The target was 5-formyltetrahydrofolate cyclo-ligase from Coprobacillaceae.

Target sequence: MDKAKLRKEMIQTRLDLSSEKYTVKSNLIISKLKNHPDFINAKTIGIYVSFKNEVNTTNLIEEMVKIKKICVPKTKNHKMDFYLIDSLEELKLGNYGILEPHNNRLINKNKIDLLIVPIVAYDKNHNRLGYGGGYYDRYLKDYCGNVIGLAFNFQQVEKLPVEKFDLPIKIIIDEK

Starting minibinder sequence: DRDIEELKKEAERLMKELEKRRKEMGLSEKQFRIIRKEYERIMKQAEKGEGPEDLEKFLKHLEQFFESFNQ

Predicted structure:
């Protein structure tokens, strides 16, 4: 299986979703996430800012900054860190079209109760394919809190190759 | 190296293209609004002769976004 080819195909399938299907499926996934005990009990949540039709997190972020501590990622010099935000309006266009924080409110990963991570593909054994930069695999290596991946059901494949440094994600929420 | 008027024209062109292709590029209306607000602030500053570096950086990021769809 060619991971680069699979990434390209999965991202294009996401982009081909109609606006209606994208919204409906994202809302179903977010509803399940909001009812999960790990989400309910988390005081500080790290969450990706959706781009290229990832499961939509922007409405969730806008809602949750009012009642929880929310941090979002920024990549710089091949490293990913999370920064606390109080509003989506703090975000600015960053590299490759990813909205990112522009503040000094860096948070240590041991203060994050739950990380919500993006997925390009996953299998029934909870193996996942990311974007290929290894940012989450490196970040998660010494992260001890809870992790939930968000994906659309069509991103599920029968079997992904397991690489030595790939970290499976125990909980993956899709719309089915 | 491009002068500020060329930067303004290119940013305007790319913002119009982004609005036209928003759905194709996987941007929600909310995400586009955030980008547009940043664009409008930067253009207002540029009209006053302020912050050409912000316009240049914004344009670079916007160009990178479009390039990510050609790979």
């Amino acid at each position: 299986m060619d991971k680069a080819k699979l990434r390209k195909e999965m991202i294009q399938t996401r982009l081909d979703l109609s606006s209606e299907k994208y919204t409906v499926k994202s809302n179903l996934i977010i509803s399940k996430l909001k009812n999960h005990p790990d989400f309910i009990n988390a005081k500080t949540i790290g969450i990706y800012v959706s781009f290229k039709n990832e499961v939509n997190t922007t409405n969730l972020i806008e809602e949750m900054v009012k009642i929880k501590k929310i941090c979002v990622p920024k990549t710089k010099n091949h490293k990913m860190d999370f920064y606390l935000i109080d509003s989506l309006e703090e975000l600015k266009l960053g590299n490759y079209g990813i909205l990112e924080p522009h503040n000094n409110r860096l948070i240590n990963k041991n203060k994050i109760d739950l990380l919500i991570v993006p997925i390009v593909a996953y299998d029934k054994n909870h193996n996942r394919l990311g974007y290929g930069g290894g940012y989450y695999d490196r970040y998660l290596k010494d992260y001890c809190g809870n992790v939930i991946g968000l994906a659309f059901n069509f991103q599920q494949v029968e079997k992904l190759p397991v690489e030595k440094f790939d970290l499976p994600i125990k909980i993956i929420i899709d719309e089915k | 190296d491009r002068d500020i008027e060329e930067l303004k024209k290119e940013a305007e062109r790319l913002m119009k293209e982004l609005e036209k292709r928003r759905k194709e590029m996987g941007l929600s209306e909310k995400q586009f609004r955030i980008i547009r607000k940043e664009y409008e602030r930067i253009m207002k500053q540029a009209e006053k002769g302020e912050g050409p570096e912000d316009l240049e950086k914004f344009l670079k990021h916007l160009e990178q976004f479009f390039e990510s769809f050609n790979q």

All structures and changes in binding described here were computed, not measured.

The first step, Lys30→Leu with His61→Asn in the binder, made predicted binding about the same. Lys30 had formed a salt bridge with target Glu62 and a hydrogen bond to target Asn59; leucine rested against target Leu88 instead. Asn61 preserved histidine's hydrogen bond to the backbone of target Leu93, while binder Gly26 lost its backbone hydrogen bonds to target Lys52 and Asn53. The starting design remained the parent sequence, the best so far and the basis for further swaps.

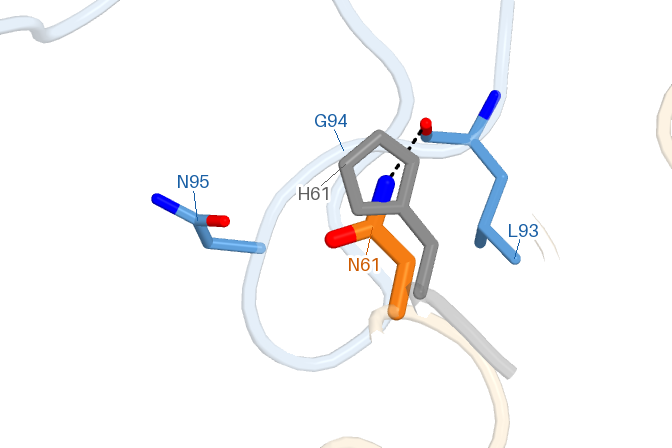
His61→Asn beside target Leu93, Gly94 and Asn95, with the old side chain gray, the new one orange and target residues blue. The close-ups each come from a single predicted structure, whose polar contacts are dashed; the discussion ignores those that don't recur across predictions.

The Arg33→Lys, Phe65→Met variant was predicted to be about as good a binder as the parent sequence, and was not kept. Lys33 dropped arginine's salt bridge to target Glu89. Met65 still touched target Gly97, but neither it nor binder Gln64 lay against target Tyr96 any longer. These contacts appeared dispensable here.

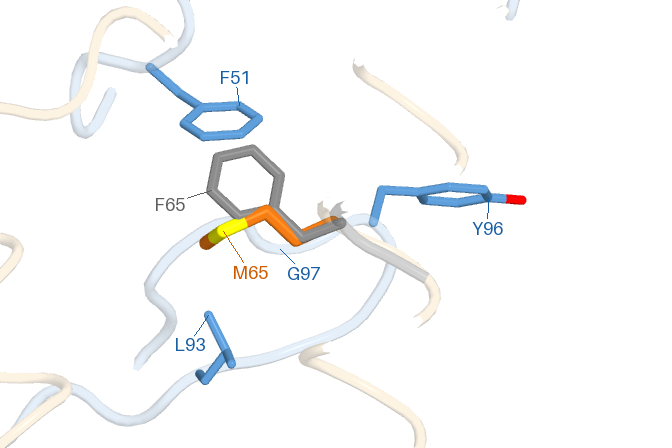
Phe65→Met near target Phe51, Leu93, Tyr96 and Gly97.

Compared with the parent sequence, the binder carrying Met25→Arg, Glu38→Lys, Phe58→Trp and Leu62→Phe showed a large loss of predicted affinity. It could not be placed reliably on the target. Binder Phe58 and Leu62 had packed against target Leu93, whose backbone was hydrogen-bonded to binder Glu38. Larger rings may have crowded that site, and Lys38 may have repelled target Lys92, but no single swap could be blamed.

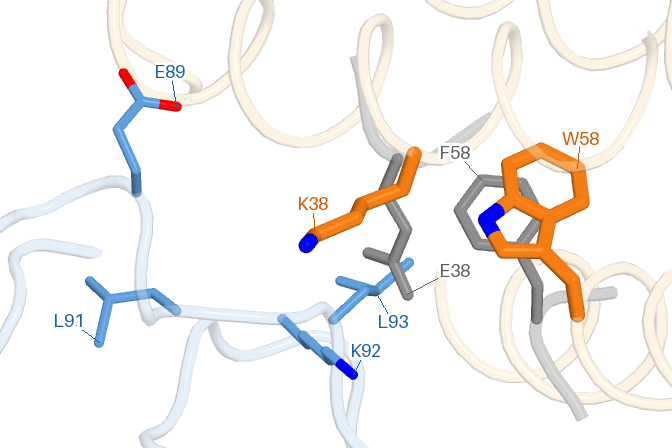
Glu38→Lys and Phe58→Trp with target Glu89, Leu91, Lys92 and Leu93.

Arg33→Lys with Gln64→Ile made predicted binding weaker. Position 64 shifted from target Tyr96 to Asn95, and the salt bridge from position 33 disappeared again. Binder Gly26, Phe58 and Phe65 also lost contacts with target Lys52, Leu93 and Tyr96, respectively. Since Lys33 had been tolerated earlier, the branched, nonpolar Ile64 was the likelier cause.

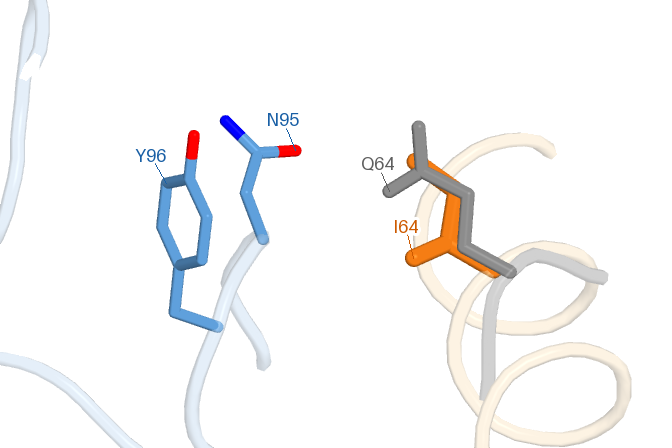
Gln64→Ile beside target Asn95 and Tyr96.

The Glu24→Asp, Arg33→Leu, Phe58→Trp, Phe69→Ile variant was modelled as a worse binder than the parent sequence. Leu33 could not pair with target Glu89, Trp58 only grazed target Leu93, and Ile69 kept contact with target Lys52 but not Leu15. Asp24, like glutamate, merely brushed target Leu15. Poorer hydrophobic packing plausibly contributed; a larger ring at position 58 had not bought more contact.

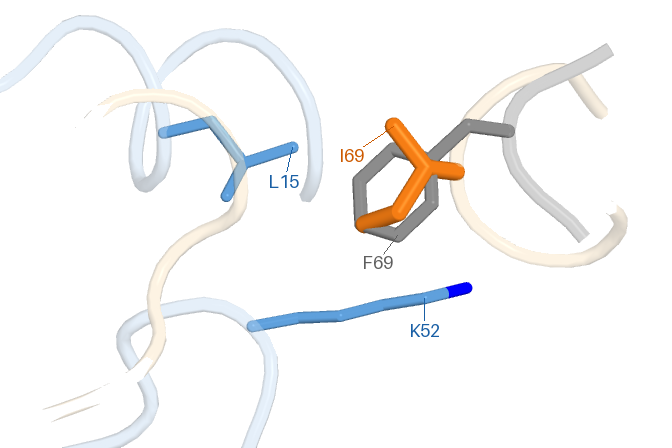
Phe69→Ile near target Leu15 and Lys52.

Relative to the parent sequence, the binder carrying Met25→Ser and Leu62→Met showed a steep drop in computed affinity. No dependable bound structure emerged. Met25 had only skimmed target Leu15 and Lys52, whereas Leu62 had sat against target Leu93. Serine may have removed support within the binder, or methionine may have fitted poorly at position 62.

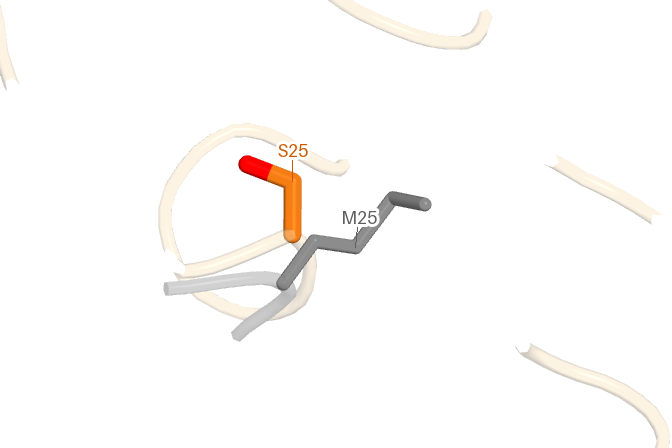
Met25→Ser, with no target residue close enough to be drawn.

Together, Arg2→Met, Lys23→Glu, Gln31→Asn and His61→Asn made predicted binding stronger. Glu23 hydrogen-bonded to target Ser19, which lysine had scarcely reached. Asn31, one methylene shorter than glutamine, turned packing against target Thr58 into a hydrogen bond, while retaining its bond to the backbone of target Ser50 and its contact with target Leu99. Binder Lys30 also settled against target Thr58. Asn61 reproduced histidine's contacts, and Met2 made no lasting ones. The new hydrogen bonds offered a reasonable explanation, although no swap was tested alone. All four entered the parent sequence.

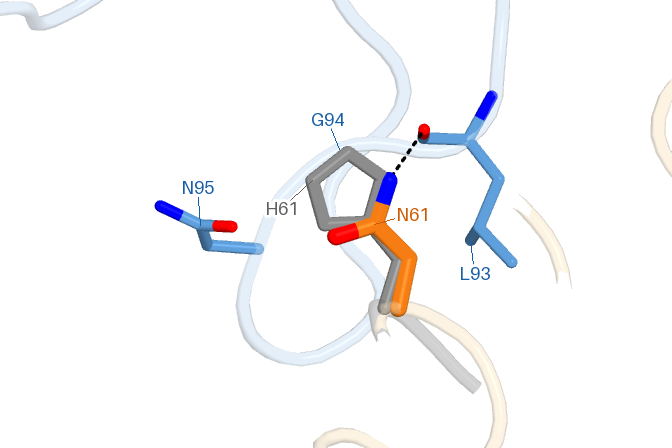
His61→Asn alongside target Leu93, Gly94 and Asn95.

The Asp3→Thr, Ser68→Asp variant was predicted to bind about as well as the new parent sequence, and was set aside. Thr3 had no stable target contact. Where serine had made only glancing contact, Asp68 formed a salt bridge with target Lys52 and leaned on target Tyr96. However, binder Phe69 lost its packing against target Leu15 and Lys52, perhaps cancelling the benefit.

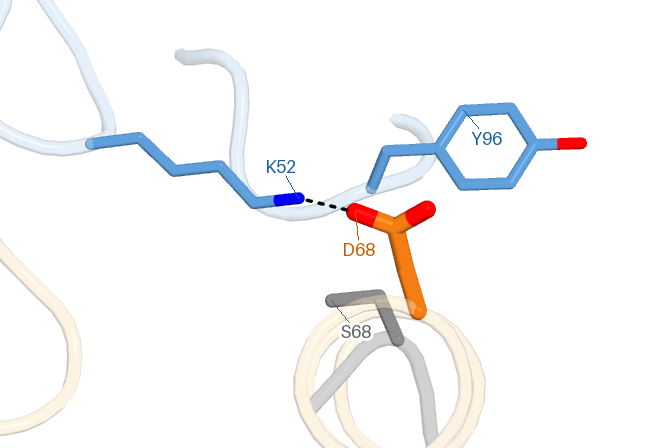
Ser68→Asp beside target Lys52 and Tyr96.

Against the parent sequence, the binder carrying Ser28→Asn, Ile34→Trp, Lys37→Ser and Phe69→Gln showed a large loss of modelled affinity. Its position on the target was uncertain. Ile34 had nestled among target Leu88, Leu91 and Leu99, where tryptophan may have been too bulky. The swaps also removed the charge that had paired with target Glu89 and the ring that had met target Leu15.

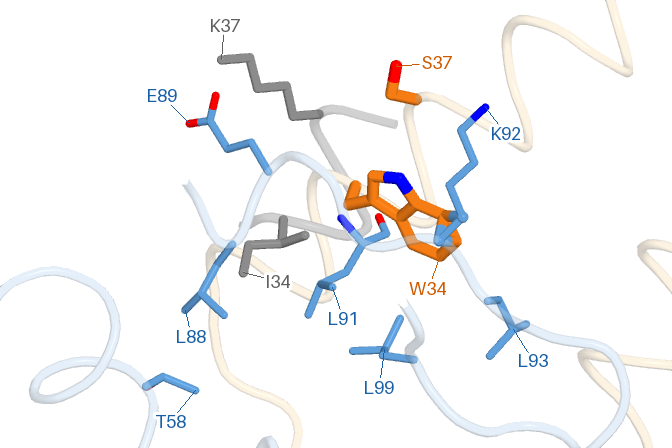
Ile34→Trp and Lys37→Ser with target residues including Leu88, Glu89, Leu91 and Leu99.

Glu24→Gln with Ser68→Ala made no appreciable difference to predicted binding, and neither was retained. Position 24 still just brushed target Leu15. Ala68 packed against target Tyr96, but binder Phe69 again lost its hold on target Leu15 and Lys52, suggesting a trade between neighboring helical turns.

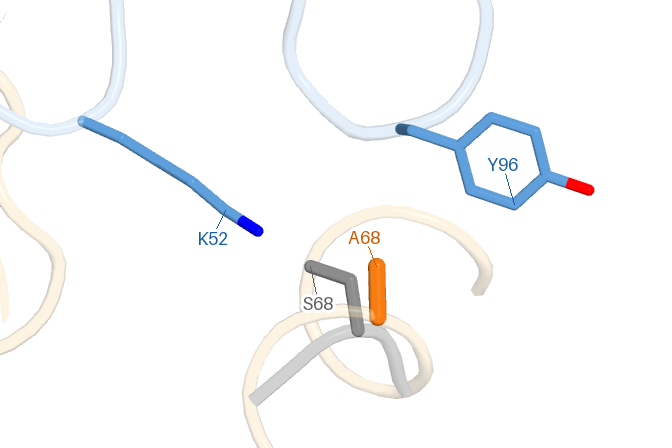
Ser68→Ala near target Lys52 and Tyr96.

The Leu27→Val, Asn61→Lys, Phe65→Lys, Ser68→Asp variant was predicted to be a far worse binder than the parent sequence. Val27 made no lasting contact, Lys61 kept asparagine's contacts, and Asp68 paired with target Lys52. Lys65 hydrogen-bonded to the backbone of target Gly97 but left target Tyr96, while binder Phe58 and Phe69 lost their packing. The new polar bonds may not have repaid the lost packing and the cost of partly burying charges.

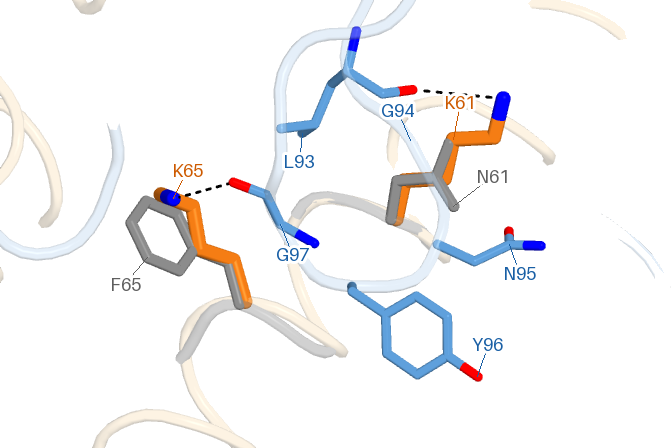
Asn61→Lys and Phe65→Lys along target Leu93 through Gly97.

Compared with the parent sequence, the binder carrying Pro52→Ile and Asn61→Arg showed essentially no change in predicted affinity, and was not adopted. Position 52 did not engage the target. Arg61 gave up the hydrogen bond to the backbone of target Leu93, but kept the local packing and bonded to target Asn95, apparently an even exchange.

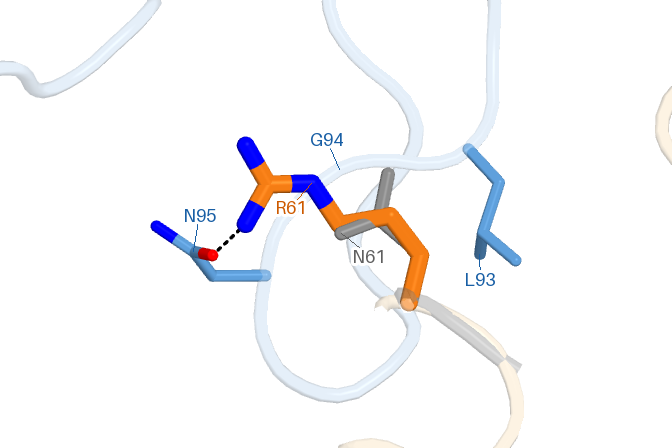
Asn61→Arg beside target Leu93, Gly94 and Asn95.

Glu5→Ala, Lys30→Leu, Ile42→Val and Pro52→Ile left computed binding about the same, so the parent sequence stood. Of these positions, only 30 consistently met the target. Leucine lost the salt bridge but lay against target Thr58, Glu62 and Leu88, suggesting that packing could substitute for charge there. Elsewhere, the backbone of binder Gln71 gained a hydrogen bond to target Lys8.

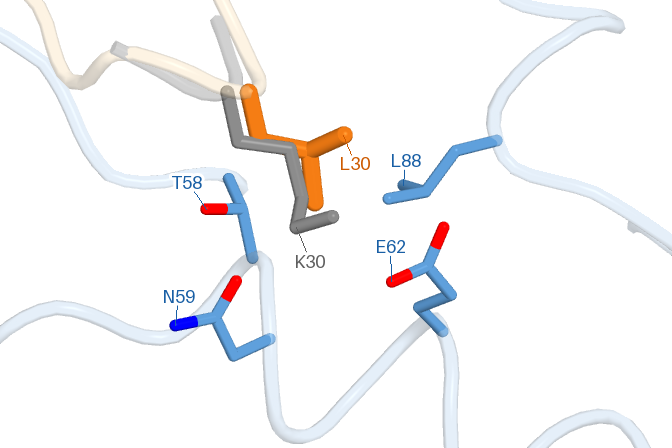
Lys30→Leu among target Thr58, Asn59, Glu62 and Leu88.

The Ser28→Asn, Ile34→Lys variant was modelled as a much worse binder than the parent sequence. No convincing complex was found. Ser28 had only grazed target Asn56 and Thr58, whereas Ile34 had occupied the target's leucine patch, a costly place to bury a charge. Lys34 was the natural suspect, but Asn28 had also accompanied Trp34 and could have contributed both times.

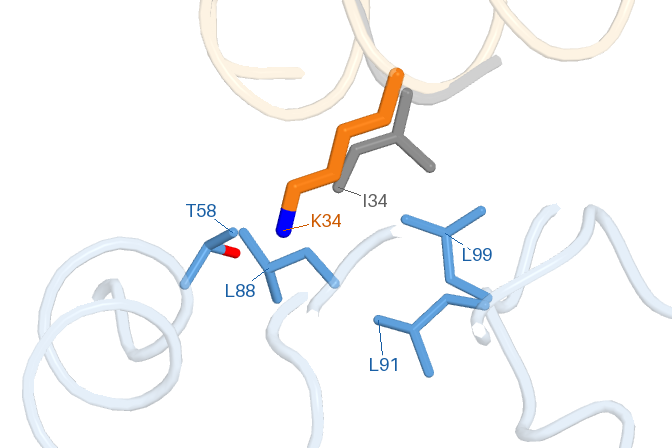
Ile34→Lys, with the variant laid onto the earlier design's pose, near target Thr58, Leu88, Leu91 and Leu99.

Phe65→Met with Asn70→Asp made predicted binding stronger, and both swaps joined the parent sequence. The contacts did not explain the gain. Met65 touched target Gly97 but no longer Tyr96, position 70 had no stable contact before or after, and binder Phe69 parted from target Lys52. Met65 had brought no gain alongside Lys33 in the starting design, so it could not be credited alone.

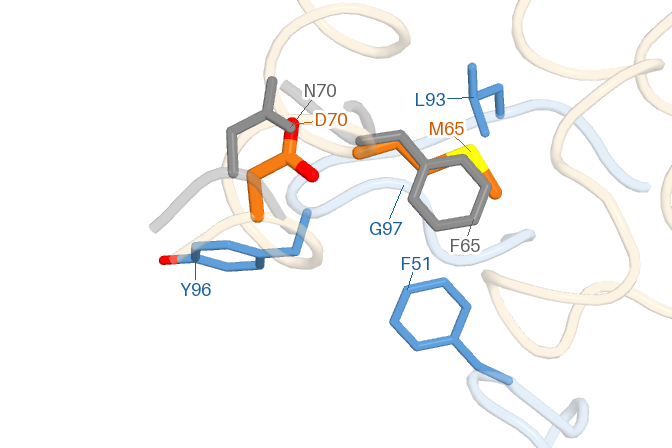
Phe65→Met and Asn70→Asp with target Phe51, Leu93, Tyr96 and Gly97.

In the next step, Ser28→Thr with Lys30→Leu made predicted binding weaker than that of the updated parent sequence. Thr28, like serine, made only faint contacts, and Leu30 again kept packing while forfeiting the salt bridge to target Glu62. This time, binder Glu23 and Asn31 also lost their hydrogen bonds to target Ser19 and Thr58. Because Leu30 had been tolerated twice, the branched Thr28 may have shifted the binder's loop.

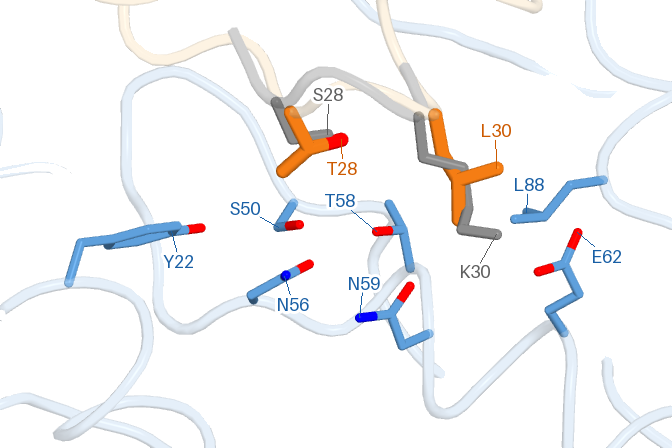
Lys30→Leu and Ser28→Thr with target residues including Tyr22, Asn56, Thr58, Glu62 and Leu88.

The Gly26→Ala, Lys30→Arg, Asn31→Phe, Leu62→Ala variant was predicted to be a far poorer binder than the parent sequence. Ala26 lost the backbone hydrogen bonds to target Lys52 and Asn53, and Phe31 exchanged those to target Ser50 and Thr58 for contact with target Phe51. Arg30 bonded to target Thr58 and Asn59 instead of Glu62. Ala62 hardly reached target Leu93, which binder Phe58 also left. New contacts elsewhere, including a salt bridge from binder Arg33 to target Glu89, apparently could not compensate.

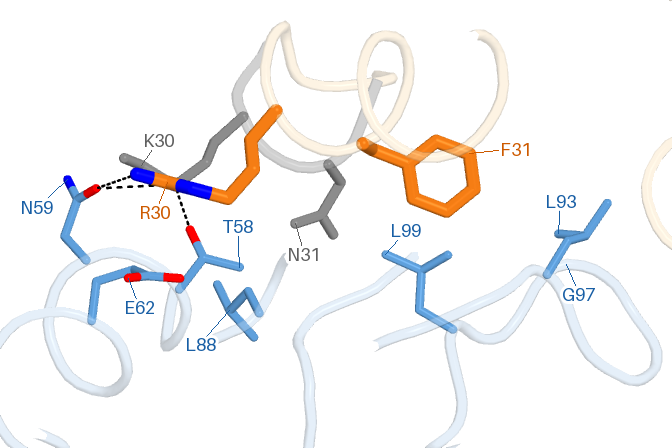
Lys30→Arg and Asn31→Phe with target residues including Thr58, Asn59, Glu62, Leu88 and Leu99.

In comparison to the parent sequence, the binder carrying Ile34→Met, Glu38→Ser, Asn61→Ile and Ser68→Lys showed a large loss of expected affinity. Met34 still reached the target's leucine patch, but Ser38 and Ile61 both lacked the hydrogen bonds to the backbone of target Leu93. Lys68 replaced a hydrogen bond to target Lys52 with a nearby like charge, and binder Asn31 lost its contacts with target Thr58 and Leu99. Leaving the target's backbone without polar partners was one plausible cause.

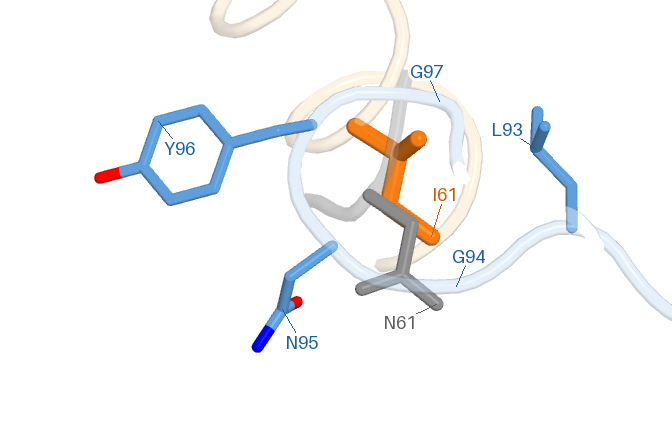
Asn61→Ile along target Leu93 through Gly97.

The best design overall carried Arg2→Met, Lys23→Glu, Gln31→Asn, His61→Asn, Phe65→Met and Asn70→Asp.

Final sequence: DMDIEELKKEAERLMKELEKRREEMGLSEKNFRIIRKEYERIMKQAEKGEGPEDLEKFLKNLEQMFESFDQ

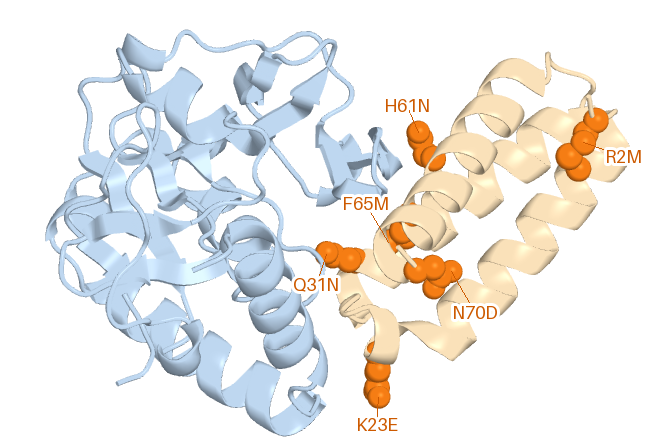
The whole final complex, with the target pale blue, the binder pale orange and the side chains that differ from the start as orange spheres.

The predictions favored a binder that covered the target's leucines with well-fitted nonpolar side chains: Ile34 against target Leu88, Leu91 and Leu99, and Ile35, Phe58 and Leu62 around target Leu93. Beside this packing, they favored partners for the target's backbone, supplied by binder Gly26, Asn31, Glu38 and Asn61. Hydrogen bonds from binder Glu23 and Asn31 to target Ser19 and Thr58 accompanied one predicted gain, and the binder's Met65 and Asp70 together gave the other. Binder Lys30 and Lys37 paired with target Glu62 and Glu89, although position 30 could also accept leucine. Binder position 61 tolerated histidine, asparagine or arginine, and position 68 a small or acidic residue.

The predictions disfavored designs that replaced binder Met25, Ser28, Ile34, Glu38, Phe58 or Leu62, put nonpolar side chains at 31, 61 or 64, or introduced lysine at 61, 65 or 68. Because every step combined swaps, these warnings applied most firmly to the combinations tested.